# Reshaping an antibody interface with a Dysgonomonas copper chaperone

The target was a copper chaperone from Dysgonomonas: MKEEFKFKTNMDCQHCVARVKPLLDKVDGIDSWSVDLNNPDKVLTVQSSGAKADKVIDTVEQAGFDITQL

The starting antibody Fv, numbered sequentially along each chain, was: VH: EVQLEESGGGLVTPGGSLRLSCAASGYTDDYYIMSWVRQTPEKRLEWVAFITSRLGYTSYPDTVKGRFTISRDDAKNTLYLQMSSLQSEDTAMYYCTRADRPKIHYWGRGTTLTVSS VL: QAVVTQESALTTSPGETVTLTCRSSTGAVTTSNSPNWVQEKPDHLFTGLIGAFNNRLAGVPVRFSGSLIGGKAALTITGAQTEDEAIYFCALRYGTHWVFGGGTKLTVL

A model of the two together, with the target as the first chain:
Amino acid sequence: MKEEFKFKTNMDCQHCVARVKPLLDKVDGIDSWSVDLNNPDKVLTVQSSGAKADKVIDTVEQAGFDITQL
Amino acid sequence: EVQLEESGGGLVTPGGSLRLSCAASGYTDDYYIMSWVRQTPEKRLEWVAFITSRLGYTSYPDTVKGRFTISRDDAKNTLYLQMSSLQSEDTAMYYCTRADRPKIHYWGRGTTLTVSS
Amino acid sequence: QAVVTQESALTTSPGETVTLTCRSSTGAVTTSNSPNWVQEKPDHLFTGLIGAFNNRLAGVPVRFSGSLIGGKAALTITGAQTEDEAIYFCALRYGTHWVFGGGTKLTVL
Repeated sequence: MKEEFKFKTNMDCQHCVARVKPLLDKVDGIDSWSVDLNNPDKVLTVQSSGAKADKVIDTVEQAGFDITQL
Repeated sequence: EVQLEESGGGLVTPGGSLRLSCAASGYTDDYYIMSWVRQTPEKRLEWVAFITSRLGYTSYPDTVKGRFTISRDDAKNTLYLQMSSLQSEDTAMYYCTRADRPKIHYWGRGTTLTVSS
Repeated sequence: QAVVTQESALTTSPGETVTLTCRSSTGAVTTSNSPNWVQEKPDHLFTGLIGAFNNRLAGVPVRFSGSLIGGKAALTITGAQTEDEAIYFCALRYGTHWVFGGGTKLTVL
């Protein structure tokens, strides 16, 4: 099943994105993801074909960032 | 309003074990980041355990890693801290905390652990 | 190991504006540190005030505000009141860890 998830985060720089990247890239079922650093909410967008929003949330929290699903 | 109540503190000899509990009540609804924080007799606050909101990944500082285990029972709205190999340095008031996205928002009243001979 | 530093004590008067600061030994404090401010009143009563550097928590008086100034997290009390006499801790996140400052004792005379 293909889904798009969006999240408000506090990943405010490229170093922050680089820290989460190795964790997110390992999640089975994520097709792609991006963080809009120009957005005040630092929105993480995830294209999923099997990954659940809960897994994305915990993965970002493990990297030390705040995340809330939109 | 969320209310957090810790229990299970007491007096333990060095090397002993104890489990703390934290019951959540009030307007509890979704999954939250939970943690345990302690205040030492010197009045310093120290974080001792963290559990992620959905799948329960845990993290600990080196001072307690391998000795303390955080867990939660979502059906009971209860957070636990299992402590083993306790030493005098673990003497503190222990608080559970809950983040109300994405903040350290709610604190319990604390439970006292004393480790002494 | 990161060290979080706060003023040990500050004195103000009712109606005055006072600012407490929170510095990181690793460099400038940013939003990725998710600065939190917590108030401790007598009998170990801890209350969260500010999260994510500038987000006032529910029920916290509007006179409390948070900011990032000069590479530090800051808590400002605009129009301090006698009941604001307390110890104020900041906490900074480093990855999956939280580190607390030593606390600032605020006296309101």

All structures and effects of sequence changes were computationally predicted, not measured.

## The light-chain loops and CDR-H2

The first mutant, light-chain T96→S, trimmed a CDR-L3 residue that rested against target Q62. It performed on a par with the starting design, which remained the incumbent. Its pose was uncertain, but the threonine's methyl group appeared to matter little.

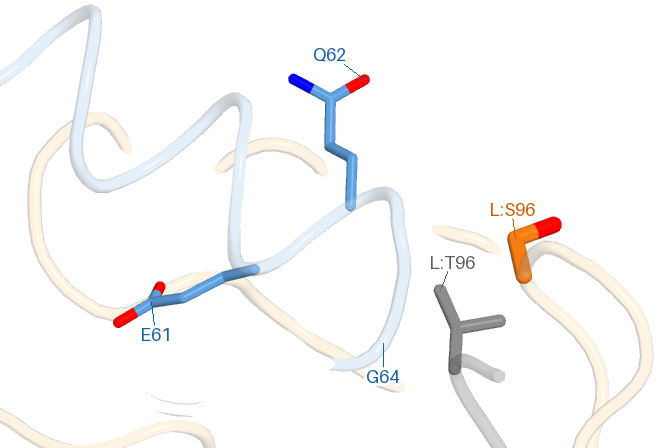
Light-chain T96→S near target E61, Q62 and G64, with the old side chain gray, the new one orange and target residues blue. In every panel, a dashed line is a polar contact in that particular model; the description keeps to bonds found in a majority of the models.

Heavy-chain S53→F/L55→E came together with light-chain T30→E/S32→D. Heavy-chain S53 had hydrogen-bonded to target E61, and heavy-chain L55 had lain against target K55 and D58; light-chain T30 had grazed target D12, and light-chain S32 had contacted target F65. The combination underperformed in silico and could not be placed reliably. Added carboxylates may have been repelled by this acidic surface, though no single replacement could be blamed.

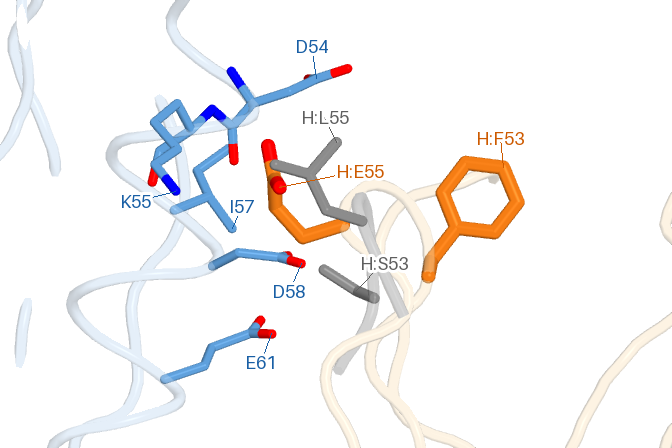
Heavy-chain S53→F/L55→E, overlaid on the incumbent's pose, near target K55, D58 and E61.

Heavy-chain R54→N removed a CDR-H2 arginine that formed a salt bridge with target D54 and leaned on target I57 and D58. The incumbent outperformed this mutant, whose contacts stayed unresolved. Losing both charge and reach, with no other change to compensate, was a plausible cause.

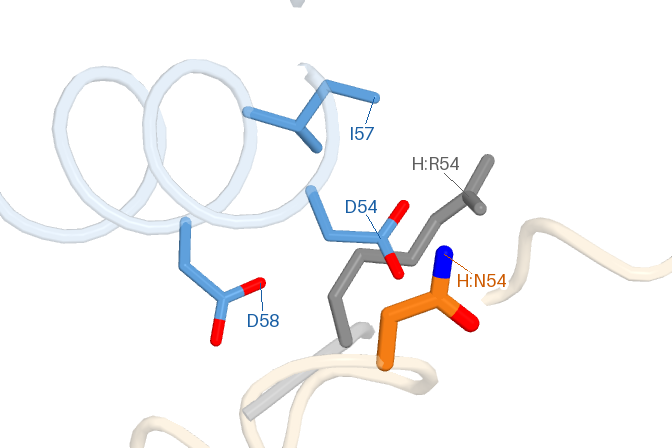
Heavy-chain R54→N, overlaid on the incumbent's pose, beside target D54, I57 and D58.

Next door, heavy-chain S53→G deleted a hydroxyl that bonded to target E61. The prediction was essentially unchanged. The pose shifted, leaving the glycine just brushing target D58, and heavy-chain T52 and R54 lost contact with target D58 and I57, respectively. A new salt bridge from heavy-chain R101 to target E61 perhaps offset those losses.

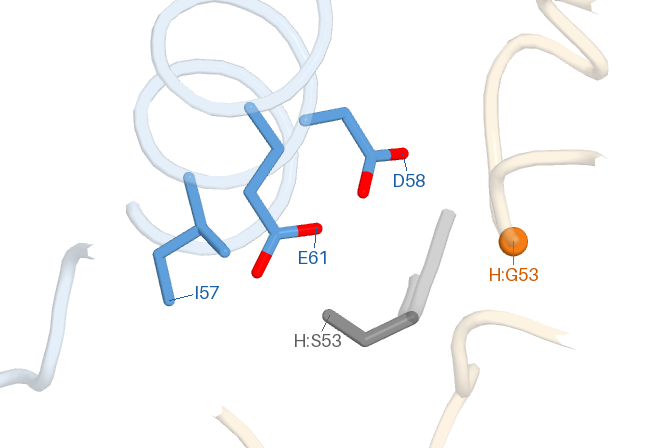
Heavy-chain S53→G with target I57, D58 and E61.

## Around the target's acidic helix

In CDR-H1, heavy-chain I33→F put an aromatic ring where isoleucine had touched target E61. It underperformed the incumbent. No dependable pose emerged, but a rigid, nonpolar ring may have fitted poorly beside the carboxylate.

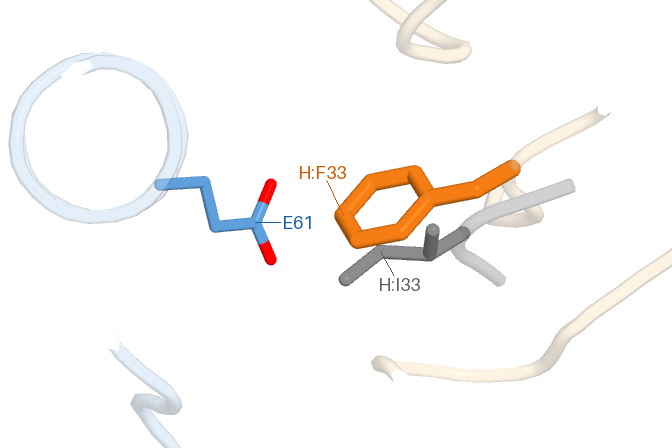
Heavy-chain I33→F beside target E61.

The next mutant joined heavy-chain I33→N/Y57→Q/P102→Y to light-chain G95→Q. Heavy-chain I33 had met target E61, while heavy-chain Y57 had hydrogen-bonded to target K55 and covered target D58 and Q62. Heavy-chain P102 had skimmed target D66, as light-chain G95 had target R19, A63 and G64. In silico, the incumbent outperformed it. Loss of the tyrosine's packing or the proline's rigidity might have contributed, but the pose was unclear and the effects inseparable.

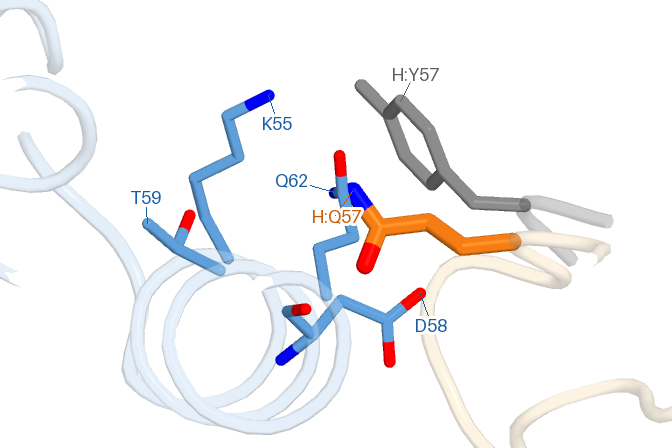
Heavy-chain Y57→Q, superposed on the incumbent's pose, near target K55, D58 and Q62.

Heavy-chain T52→Y/R54→L was paired with light-chain T30→K/G95→H. Heavy-chain T52 had hydrogen-bonded to target D58 and heavy-chain R54 had paired with target D54, whereas both light-chain residues had made only glancing contact. This mutant also underperformed, with no trustworthy pose. Tyrosine may have crowded the helix where threonine had fitted, although the other replacements could equally have been responsible.

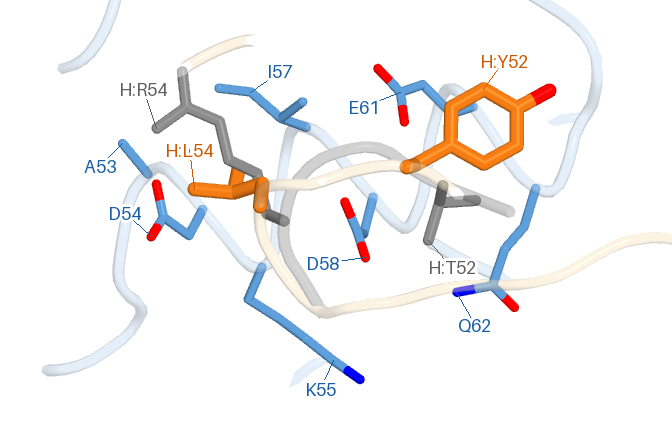
Heavy-chain T52→Y/R54→L, superposed on the incumbent's pose, near target D54, I57, D58 and E61.

Heavy-chain R54→K offered a different cation to target D54, I57 and D58, the arginine's partners. It ran level with the incumbent and was not kept. Lysine preserved the salt bridge to target D54, the packing on target I57 and the backbone bond to target D58, suggesting that either long, positive side chain served in this setting.

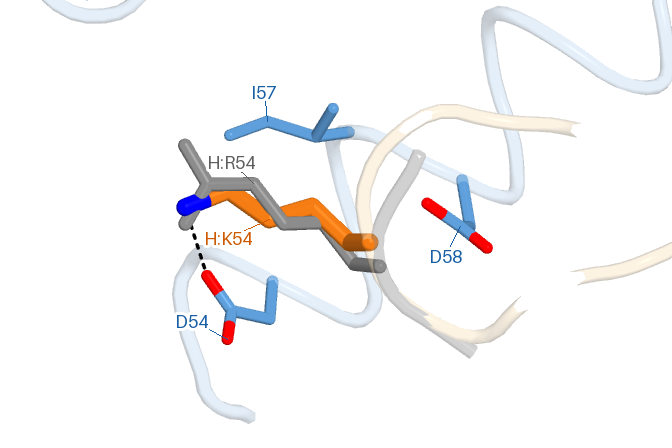
Heavy-chain R54→K with target D54, I57 and D58.

## CDR-L3, CDR-L1 and the helix-facing loops

Light-chain G95→E added an acid where glycine had lightly touched target R19, A63 and G64. The mutant underperformed in silico. Its contacts could not be assigned; possibly the site's overall acidity outweighed any attraction to target R19.

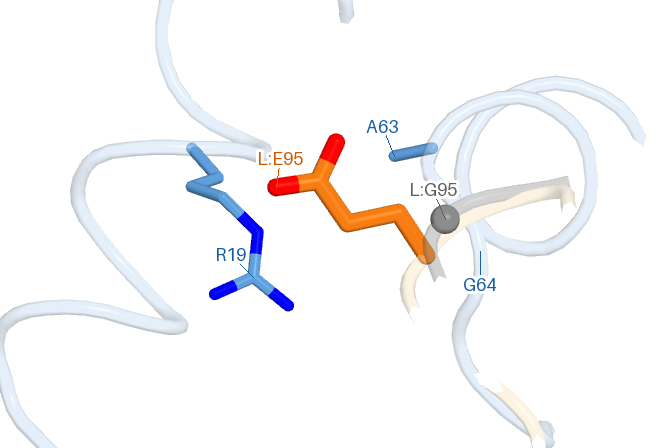
Light-chain G95→E near target R19, A63 and G64.

Heavy-chain I33→R/R54→S/L55→Y was combined with light-chain T31→I. The old heavy-chain residues had lined the target helix from D54 to E61, and light-chain T31 had hydrogen-bonded to target N10 and D12. This mutant outperformed the starting design by a wide margin in silico and became the incumbent.

In a shifted pose, heavy-chain R33 formed a salt bridge with target E61, heavy-chain S54 hydrogen-bonded to target D54, and heavy-chain Y55 lay over target K55 and D58. Light-chain I31 kept the backbone bond to target N10 while nestling against target N10, D12 and K42. Further salt bridges joined heavy-chain R101 to target D54 and light-chain R93 to target E61, although heavy-chain S53 released that glutamate. Broader packing and better charge pairing probably helped, but no replacement could be credited alone.

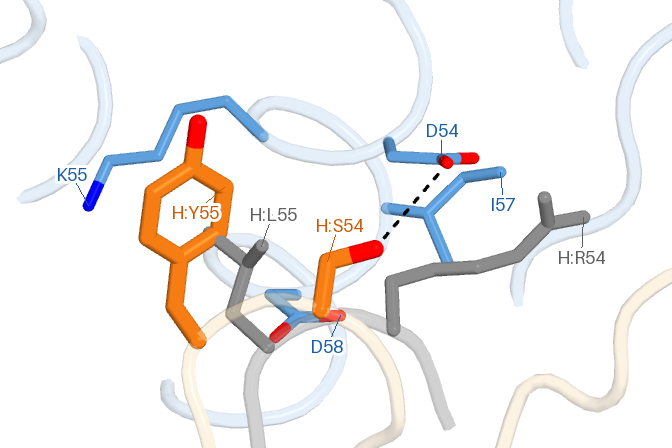
Heavy-chain R54→S/L55→Y with target D54, K55, I57 and D58.

Light-chain R93→Q neutralized a CDR-L3 arginine that bridged target E61 and D66 and hydrogen-bonded to the backbone of target G64 and F65. It underperformed the new incumbent severely, and no credible pose remained. The shorter, uncharged glutamine presumably could not engage carboxylates and backbone together as the guanidinium group had.

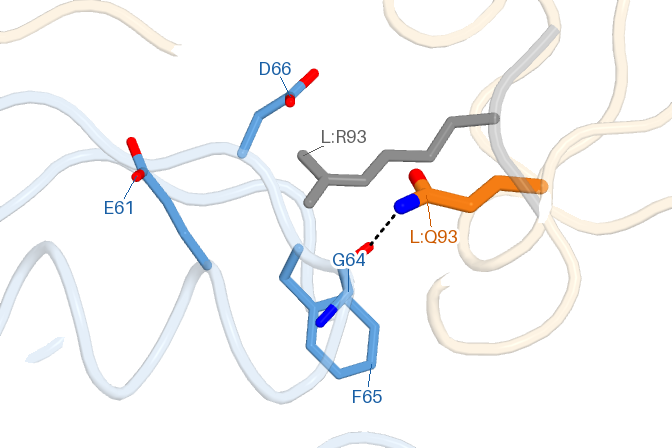
Light-chain R93→Q among target E61, G64, F65 and D66.

Heavy-chain R33→A cut the recently introduced arginine, a salt-bridge partner of target E61, back to a methyl group. The mutant outperformed the incumbent in silico and took its place. Alanine scarcely reached target E61, but heavy-chain S53 regained its hydrogen bonds there and added a backbone bond to target D58. Meanwhile, target D54 lost its bonds to heavy-chain S54 and R101, and target E61 its bridge to light-chain R93. The small side chain may have let CDR-H2 settle against the helix; the arginine's salt bridge had evidently been dispensable.

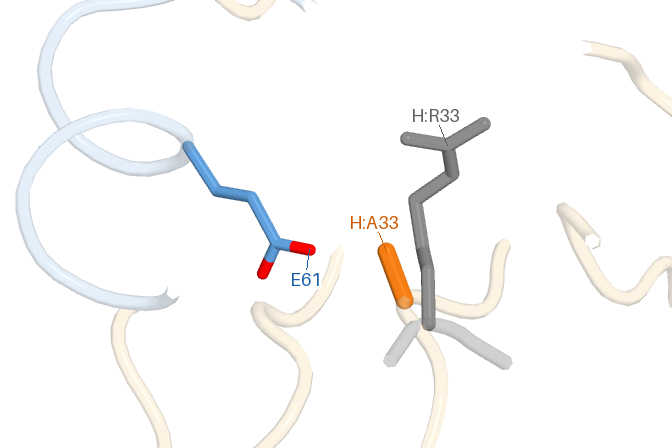
Heavy-chain R33→A beside target E61.

Light-chain G95→Y revisited the glycine, which now only skirted target R19 and G64. Outperforming the incumbent, this mutant was carried forward. The tyrosine hydrogen-bonded to target H15 and packed against target R19 and F65. Unlike glutamate, tried in the earlier background, it offered a neutral ring with a polar tip, which likely suited this little-used patch.

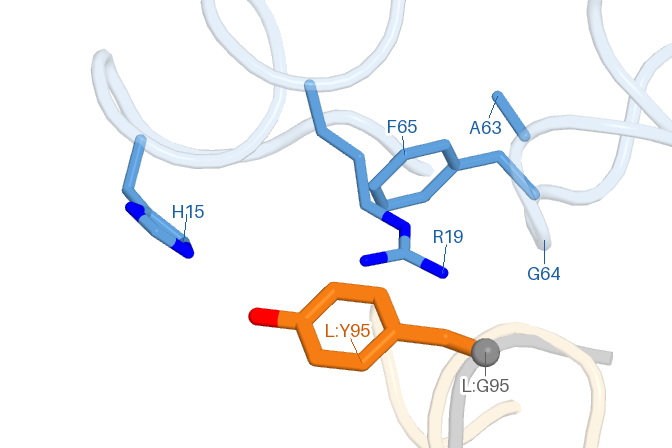
Light-chain G95→Y with target H15, R19 and F65.

## CDR-L1 and CDR-H3

Light-chain S32→G removed the side chain from a residue whose backbone bonded to target N10. The result was a near tie, and the incumbent stayed. Glycine made the same bond, which probably explained why the hydroxyl was not missed.

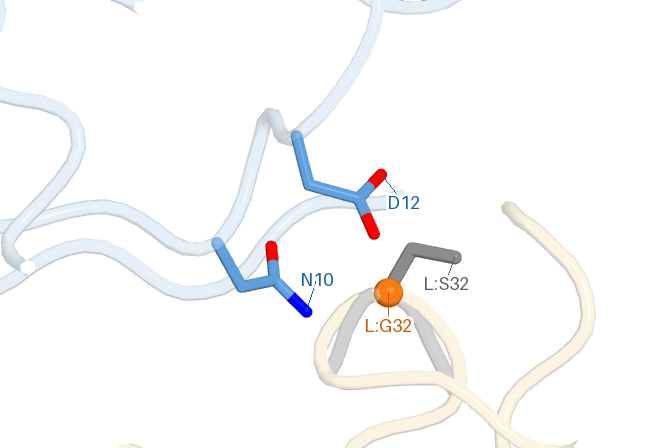
Light-chain S32→G near target N10 and D12.

Heavy-chain A99→R lengthened a CDR-H3 residue that had no consistent target contact. It neither outperformed nor underperformed the incumbent and was set aside. The arginine paired with target E61, heavy-chain Y32 reached target I57, and heavy-chain S54 engaged target D54. However, heavy-chain S53 lost its bonds to target D58 and E61, so gains and losses apparently cancelled.

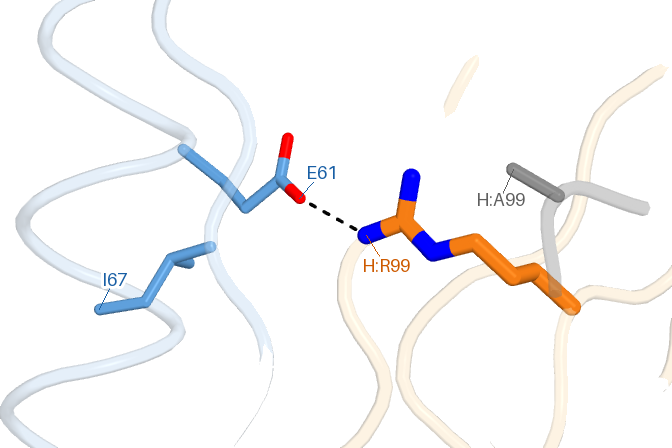
Heavy-chain A99→R with target E61 and I67.

## The whole interface

The best design carried heavy-chain I33→A/R54→S/L55→Y and light-chain T31→I/G95→Y, and it far outperformed the start in silico. Its sequence was: VH: EVQLEESGGGLVTPGGSLRLSCAASGYTDDYYAMSWVRQTPEKRLEWVAFITSSYGYTSYPDTVKGRFTISRDDAKNTLYLQMSSLQSEDTAMYYCTRADRPKIHYWGRGTTLTVSS VL: QAVVTQESALTTSPGETVTLTCRSSTGAVTISNSPNWVQEKPDHLFTGLIGAFNNRLAGVPVRFSGSLIGGKAALTITGAQTEDEAIYFCALRYYTHWVFGGGTKLTVL

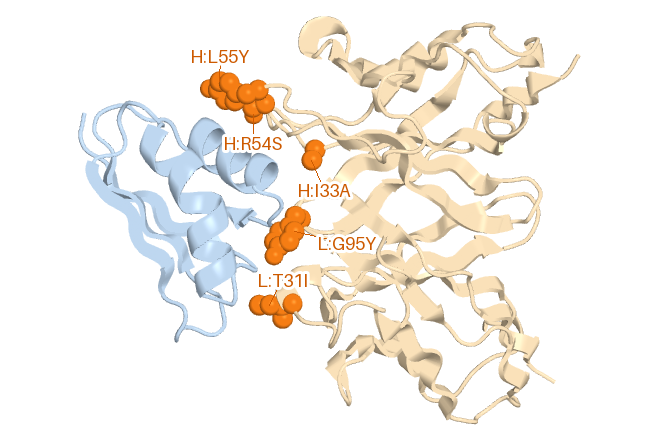
The final complex, with the target pale blue, the binder pale orange and side chains differing from the start as orange spheres.

The predictions favored a binder that gripped both the target's D54–E61 helix and its G64–D66 loop. The clearest requirement was arginine at light-chain 93, reaching target D66 and the adjacent backbone. Along the helix, the preferred arrangement had small hydrogen-bonding residues at heavy-chain 52–54, alanine at heavy-chain 33, and heavy-chain R101 paired with target E61. Tyrosine at light-chain 95 extended the interface to target H15 and R19. Tyrosine at heavy-chain 55 and isoleucine at light-chain 31 supplied packing, though they were tested only within a combination.

The predictions disfavored neutralizing light-chain R93 and, in the starting background, phenylalanine at heavy-chain 33, asparagine at heavy-chain 54 or glutamate at light-chain 95. Despite the site's acidity, an extra arginine facing target E61 brought no predicted advantage when it came at the cost of CDR-H2 hydrogen bonds.